# Antibody Fv design against a bacterial XRE family transcriptional regulator

The binder covers a mostly helical surface of this regulator. One part mixes hydrophobic and acidic side chains, and the other is rich in arginine and lysine. Nothing here is measured: structures and outcomes alike are computed predictions.

Target: MRGIDKNSIYFDEFAIFTEKLRGKIRQLRKEKKLTQEEMENFELSLRQFQRIESGATINVTLSNLYKISKALNISLSQLLDL

Starting design: VH: EVQLQESGPSLVKPSQTLSLTCSVTGDTEDVGTWSWIRKFPGNKLEYMGYIDLDGITYYHPSLKSRISITRDTSKNQYYLQLNSVTTEDTATYYCASDGGAVWGAGTTVTVSS VL: DIVLTQSPATLSVTPGDSVSLSCRASQSVSVLLHWYQQKSHESPRLLIKYASLRESGIPSRFSGSGSGTDFTLSINSVETEDFGMYFCQQSYELPFTFGGGTKLEIK

Modelled complex:
């Protein structure tokens, strides 16, 4: 209803977009040698971050993306430049 | 990168329990689910089920009465138990990360008297 | 269960040919359709995820397209290492299901 689900006209493009984003987040995190648990130092709970990276959470909030950008030490615009 | 290796018996008698182990090495941190998939003679693939990070399982409805997927996270091992096997359970069994991102080598199990 | 029908069952080609493999779903699976390669005596390897996204390390001659019910895996200029089985798989709804496969073989 408020997010994008399988009934949304945006579902296909969003599914592809978020898979690309998760891949980039995963790659950058590994390059910085950050564990998923260490994301808690940036106010991202382990469980929430695991769901983001695994794809169990389709809709990621802007505030969580901002925190992820801080953990990865890049701008939000650089993070979203897929 | 993650590596997966299945182990267990290659021959099981009908009515017995098939028990397989998936041993995992490498970087497992970003894996969200661990899956069991089997390939029957004739190249038919069946997704058997998974276990997620919280230990929550999913089982294929046709197997739900006979299947158990468990884990020992301290050993990085994931287990398949299939009860009351018949010759129709003869297959190559694979474990896989995230439903197919990386597959183990596979282990062939024959169910025969 | 969502049935995935792959065609043709066997595709015989000469190295250098370009080919297309079809996967059709019995109902929409959106873009939640994935392609695997399995060579003789090997484990399956993920080639394409989400209908069109090439997995890391997969050569650019492999591409995927489609959404909904009709999907295509394309191989531009088949190389000798490409011969083997190809499977599609949907992850739109449980139970996840696989197609019956297409065998790509040398002519």
């Amino acid at each position: 209803m408020r997010g994008i689900d399988k009934n949304s006209i945006y579902f296909d493009e969003f599914a592809i977009f978020t898979e690309k984003l998760r891949g980039k987040i995963r790659q950058l995190r590994k390059e910085k040698k950050l564990t998923q648990e260490e994301m808690e130092n940036f106010e991202l709970s382990l469980r929430q971050f695991q769901r983001i990276e695994s794809g169990a959470t389709i809709n990621v909030t802007l505030s969580n993306l901002y925190k992820i950008s801080k953990a990865l030490n890049i701008s939000l615009s650089q993070l979203l430049d897929l | 990168e993650v590596q997966l290796q299945e182990s267990g018996p290659s021959l099981v008698k009908p009515s017995q329990t098939l028990s397989l182990t998936c041993s995992v090495t490498g970087d497992t941190e970003d894996v969200g689910t661990w899956s069991w998939i089997r390939k029957f003679p004739g190249n038919k693939l069946e997704y058997m089920g998974y276990i997620d990070l919280d230990g929550i399982t999913y089982y294929h409805p046709s197997l739900k009465s006979r299947i158990s997927i468990t884990r020992d996270t301290s050993k990085n091992q994931y287990y398949l138990q299939l009860n009351s096997v018949t010759t129709e359970d003869t297959a190559t069994y694979y474990c896989a990360s995230d439903g197919g991102a990386v597959w183990g080598a596979g282990t062939t199990v024959t169910v025969s008297s | 269960d969502i049935v995935l029908t792959q065609s043709p069952a066997t595709l015989s080609v000469t190295p250098g040919d370009s080919v297309s493999l079809s996967c059709r779903a019995s109902q929409s699976v959106s873009v939640l359709l994935h392609w695997y390669q399995q060579k003789s005596h090997e484990s399956p390897r993920l080639l394409i995820k989400y209908a069109s996204l090439r997995e890391s390390g997969i050569p650019s001659r492999f591409s995927g397209s489609g959404s909904g019910t009709d999907f295509t895996l394309s191989i531009n200029s088949v190389e000798t290492e490409d011969f083997g089985m190809y499977f599609c798989q949907q992850s739109y709804e449980l139970p996840f299901t696989f197609g019956g496969g297409t065998k790509l073989e040398i002519k």

Numbering is sequential along each chain. Each variant is made from, and compared with, the baseline, meaning the best design so far.

Variant 1. The variant with heavy-chain G32->S and light-chain S30->R and V31->S is predicted to lose affinity. In the baseline, light-chain S30 hydrogen-bonds to target D12, and V31 rests against target D12 and I16. Serine may give up that nonpolar contact, but the variant has no reliable pose to confirm it.

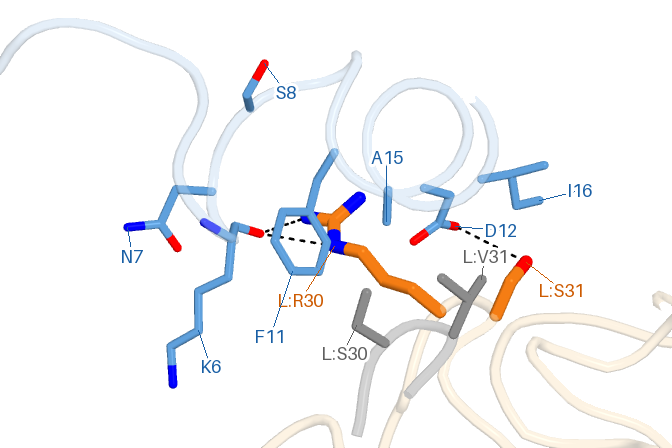
Light-chain S30->R and V31->S near target F11, D12 and I16, with old side chains gray, new ones orange and target residues blue. Only one of the repeated predictions is pictured each time, with dashes for its possible hydrogen bonds; the text follows the consensus of the predictions, so the two can differ.

Variant 2. Following light-chain L32->A and L53->Y, the binder is expected to bind far less tightly. L32 contacts target F11, while L53 lies across target I16, E19 and K20. Alanine may be too short or tyrosine too bulky, though the new arrangement is uncertain.

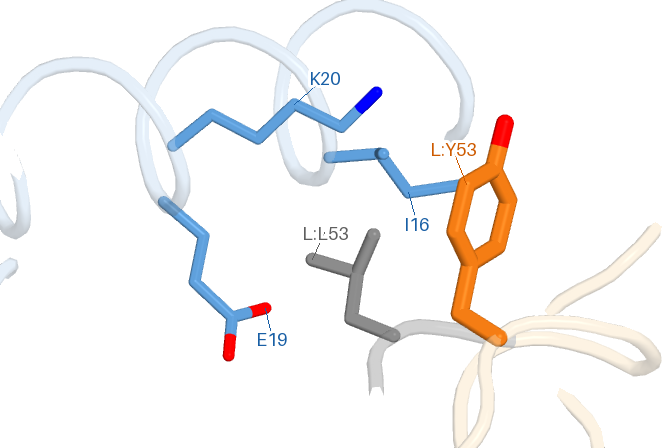
Light-chain L53->Y beside target I16, E19 and K20.

Variant 3. As for light-chain L32->E, K49->S, Y50->Q and Y92->Q, predicted binding ends up far worse. The mutations remove K49's salt bridge to target E19 and put polar groups where leucine and tyrosines meet target F11, A15, E19 and K6. No dependable pose emerges, and any of these changes could contribute.

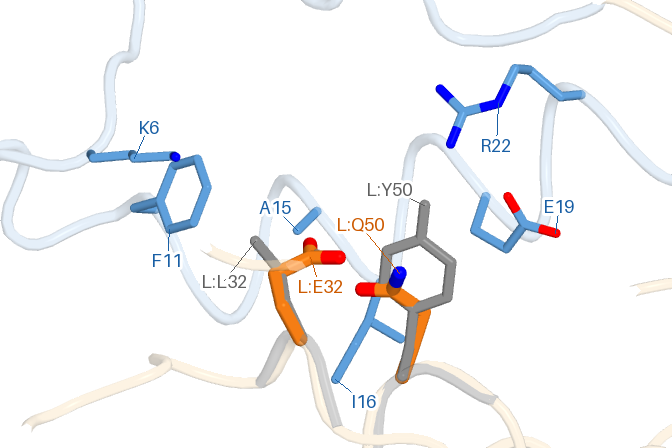
Light-chain Y50->Q and L32->E, overlaid on the baseline pose, near target F11, A15 and E19.

Variant 4. The variant with heavy-chain D30->E and D54->G and light-chain Y50->V and L53->V loses predicted affinity. Heavy-chain E30 adds a salt bridge to target R29, though near the like-charged target E53, and glycine forfeits the bridge to target R47. The valines still reach target I16, E19 and K20, but Y50's contact with target A15 goes. The losses plausibly outweigh the gain.

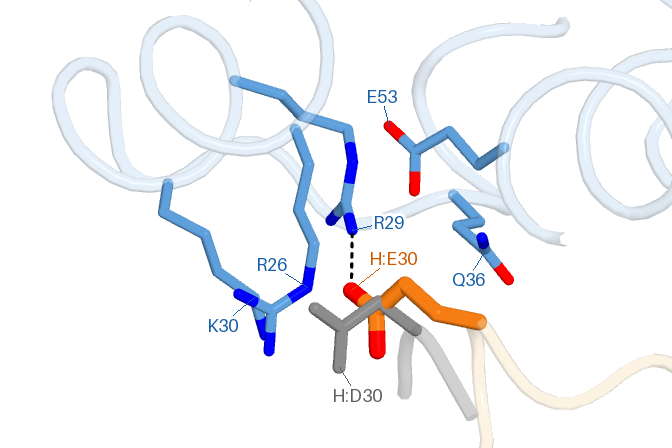
Heavy-chain D30->E among target R26, R29, K30 and E53.

Variant 5. Following heavy-chain E29->Y and light-chain V31->P, the binder is expected to bind about as tightly as the baseline, which stays. Tyrosine loses the salt bridge to target R29, but heavy-chain D30 picks it up. Proline adds contacts with target F11 and A15 as light-chain S30 leaves F11, and light-chain Y50 gains a hydrogen bond to target R22. These exchanges appear to balance.

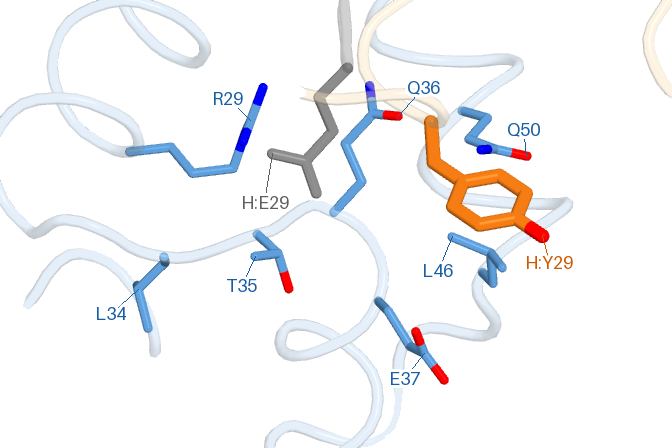
Heavy-chain E29->Y near target R29, Q36 and E37.

Variant 6. As for light-chain S30->G and Y50->K, modelled binding is about as good as before, and neither is kept. Lysine retains contact with target A15 and E19 and forms a salt bridge to E19. That may offset the loss of serine's hydrogen bond to target D12, which now bonds to the backbone of light-chain V31.

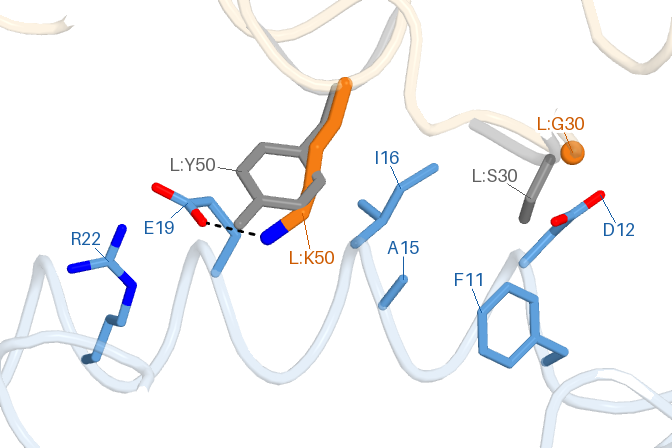
Light-chain Y50->K and S30->G beside target F11, D12, A15 and E19.

Variant 7. The variant with heavy-chain D54->W and light-chain Y50->R is predicted to lose much of its affinity. Tryptophan cannot replace aspartate's salt bridge to target R47, and arginine may fit poorly where tyrosine meets target A15 and E19. Without a trustworthy pose, both remain conjecture.

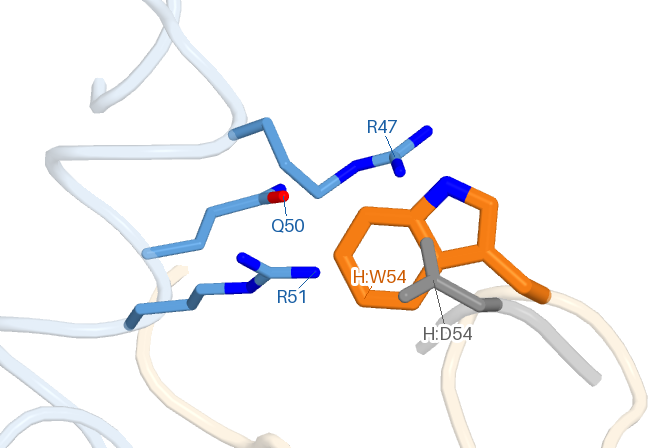
Heavy-chain D54->W, overlaid on the baseline pose, near target R47, Q50 and R51.

Variant 8. Following heavy-chain D54->S and light-chain S30->R and S52->N, the binder is expected to bind less tightly. Arginine gains a salt bridge to target D12 and hydrogen bonds to the target backbone at K6 and S8, while asparagine only grazes target I16. Losing heavy-chain D54's bridge to target R47, along with some light-chain packing against target I16 and K20, seems to cost more.

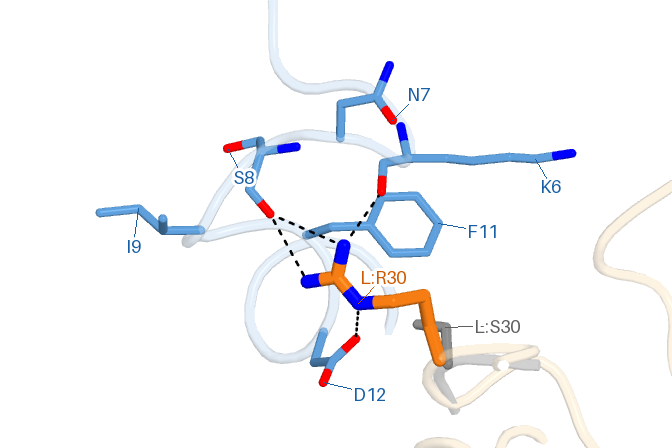
Light-chain S30->R near target K6, S8, F11 and D12.

Variant 9. As for heavy-chain E29->N and light-chain K49->N, computed binding ends up far worse. Neutral asparagines cannot keep the respective salt bridges to target R29 and E19, and the pose is unresolved. Since variant 5 tolerates losing E29's charge, K49 is the likelier cause, though it is not isolated.

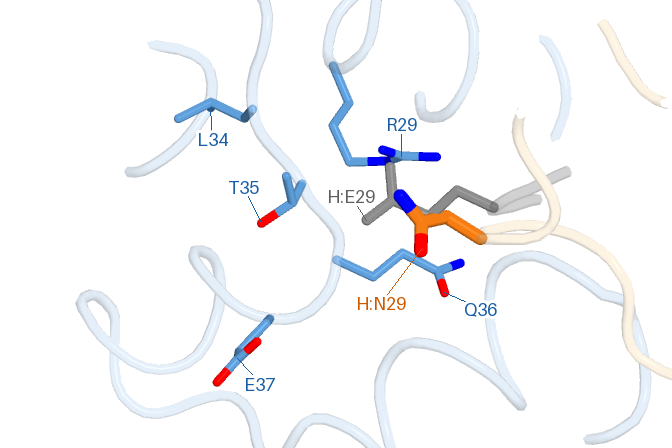
Heavy-chain E29->N near target R29, T35 and Q36.

Variant 10. The variant with heavy-chain E29->P and L53->D and light-chain S30->A and Y92->R shows a large predicted loss of affinity. The original residues contact target R29, Q50, D12 and K6, respectively. Proline may distort its loop and arginine may repel K6, but the complex cannot be modelled reliably.

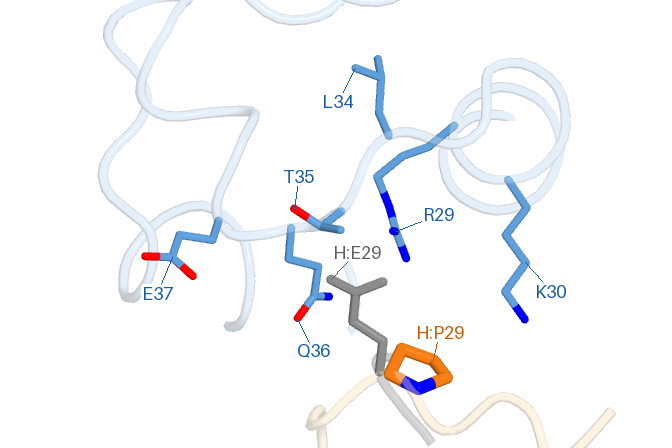
Heavy-chain E29->P, overlaid on the baseline pose, near target R29 and Q36.

Variant 11. Following heavy-chain D30->R and D54->N and light-chain S52->L and Y92->K, the binder is expected to bind far less tightly. The aspartates that pair with target R26, K30 and R47 disappear, and positive charges arrive at positions facing target R26, K30 and K6. Charge mismatch is a reasonable inference, although no clear pose results.

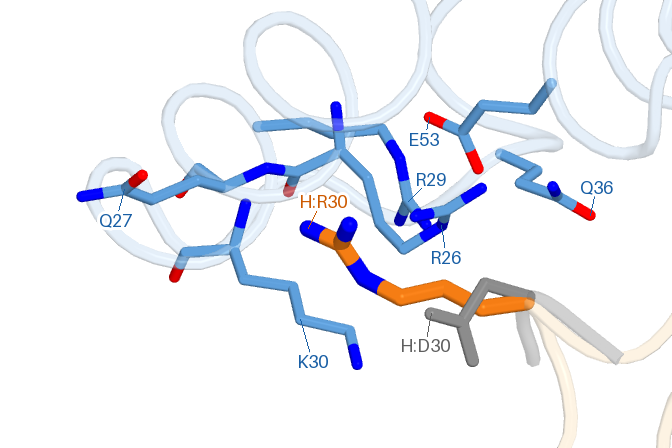
Heavy-chain D30->R, overlaid on the baseline pose, among target R26, R29 and K30.

Variant 12. As for heavy-chain T28->V, D30->E and I56->N and light-chain S52->I, predicted binding ends up better, and all four enter the baseline. The longer E30 pairs with target R29 and K30 instead of R26 and K30. Isoleucine settles against target I16, and heavy-chain L53 gains contact with target R47. V28 and N56 make no lasting target contact, and no single mutation can take the credit.

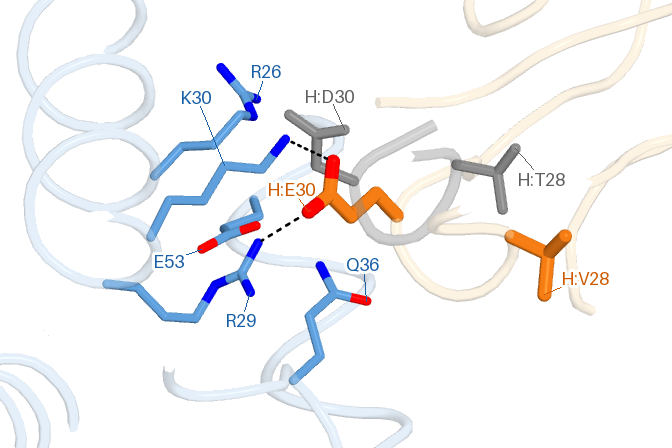
Heavy-chain D30->E and T28->V with target R26, R29 and K30.

Variant 13. The light-chain I52->Y and Y92->H variant loses a great deal of predicted affinity. Tyrosine still meets target I16, histidine preserves the packing and backbone hydrogen bond with target K6, and light-chain S67 adds a hydrogen bond to target D12. The contacts do not explain the drop.

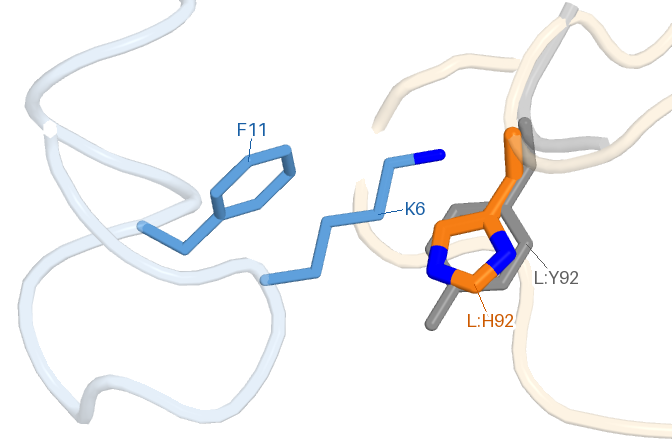
Light-chain Y92->H beside target K6 and F11.

Variant 14. Following heavy-chain D54->T and light-chain V31->L, L32->F and Y50->R, the binder is expected to bind far less tightly. Threonine removes the charge that now pairs with both target R47 and R51. The light-chain replacements may crowd the target helix from F11 to E19, but their placement is uncertain.

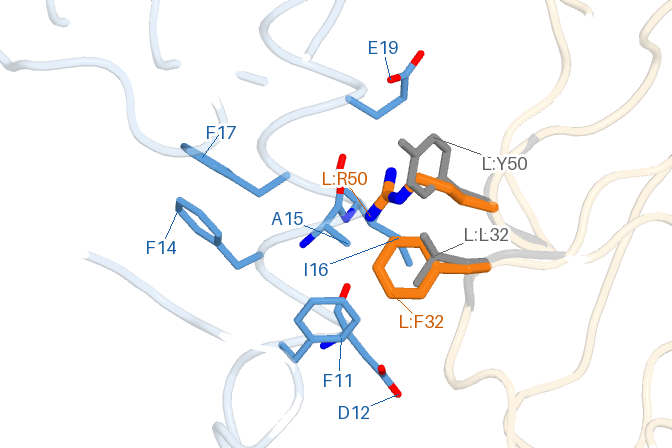
Light-chain Y50->R and L32->F, overlaid on the baseline pose, near target F11, A15 and E19.

Variant 15. As for heavy-chain D98->N and light-chain F96->Y, modelled binding ends up better, and both join the baseline. Heavy-chain position 98 only brushes target S54 before and after, and neither light-chain ring makes a persistent target contact. Direct contacts leave this gain unexplained.

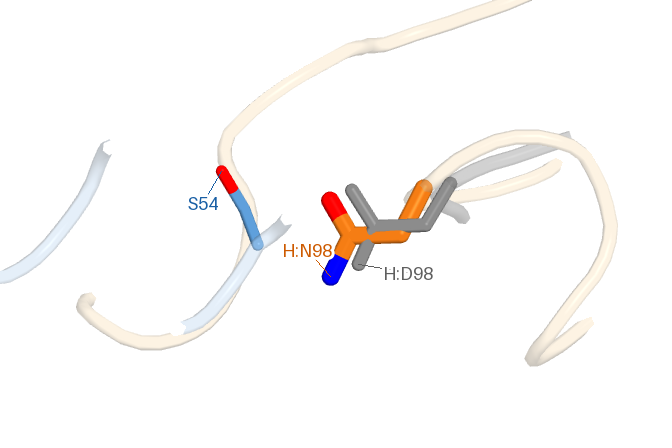
Heavy-chain D98->N near target S54.

Variant 16. The variant with heavy-chain G32->A and T33->D and light-chain I52->S gains predicted affinity and becomes the baseline. Alanine, like glycine, just grazes target S54, aspartate has no stable target partner, and the restored serine gives up most contact with target I16. The contacts offer no explanation, though a stiffer loop or extra negative charge might help.

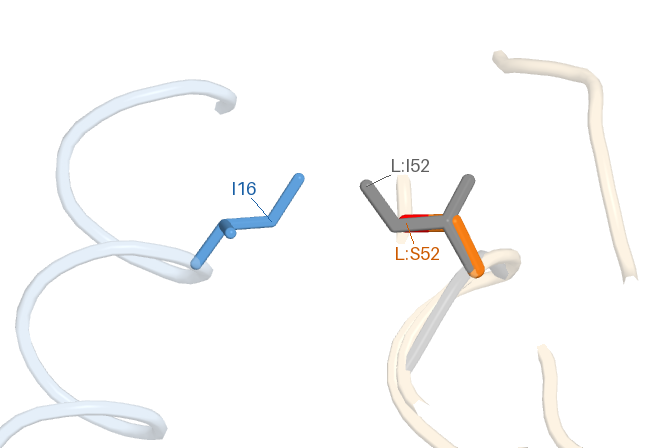
Light-chain I52->S beside target I16.

Variant 16 is the best design overall and is predicted to bind far better than the start. It carries heavy-chain T28->V, D30->E, G32->A, T33->D, I56->N and D98->N, plus light-chain F96->Y.

Final design: VH: EVQLQESGPSLVKPSQTLSLTCSVTGDVEEVADWSWIRKFPGNKLEYMGYIDLDGNTYYHPSLKSRISITRDTSKNQYYLQLNSVTTEDTATYYCASNGGAVWGAGTTVTVSS VL: DIVLTQSPATLSVTPGDSVSLSCRASQSVSVLLHWYQQKSHESPRLLIKYASLRESGIPSRFSGSGSGTDFTLSINSVETEDFGMYFCQQSYELPYTFGGGTKLEIK

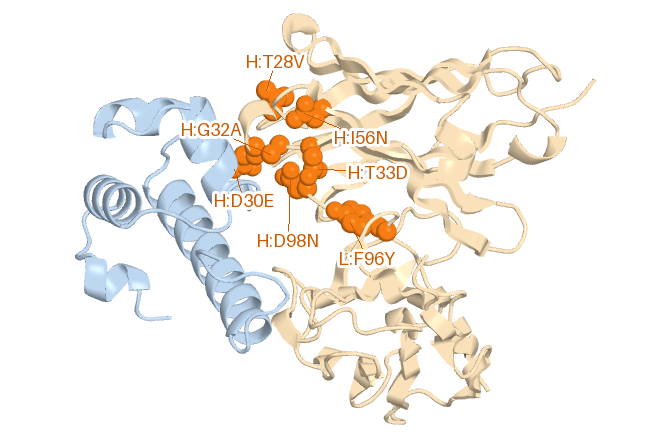
The final complex, with the target pale blue, the binder pale orange and side chains that differ from the start as orange spheres.

The predictions favor acidic heavy-chain residues facing the target's basic patch: D27 against target K30, E30 against target R26, R29 and K30, and D54 against target R47 and R51. Nonpolar heavy-chain L53 lies against target R47 and Q50. Heavy-chain E29, beside target Q36, can be tyrosine in at least one combination.

On the light chain, they favor nonpolar side chains of moderate size at V31, L32 and L53, covering target F11 and I16. Light-chain K49 supplies a positive charge for target E19, Y50 covers target A15 and E19, and Y92 meets target K6. Lysine at light-chain position 50 is tolerated alongside S30->G.

Predicted binding falls in every variant that replaces heavy-chain D54 or light-chain L32, K49, L53 or Y92, or that puts arginine at position 30 of either chain or at light-chain position 50. These are the changes to avoid, with the caution that each appears only in company with other mutations.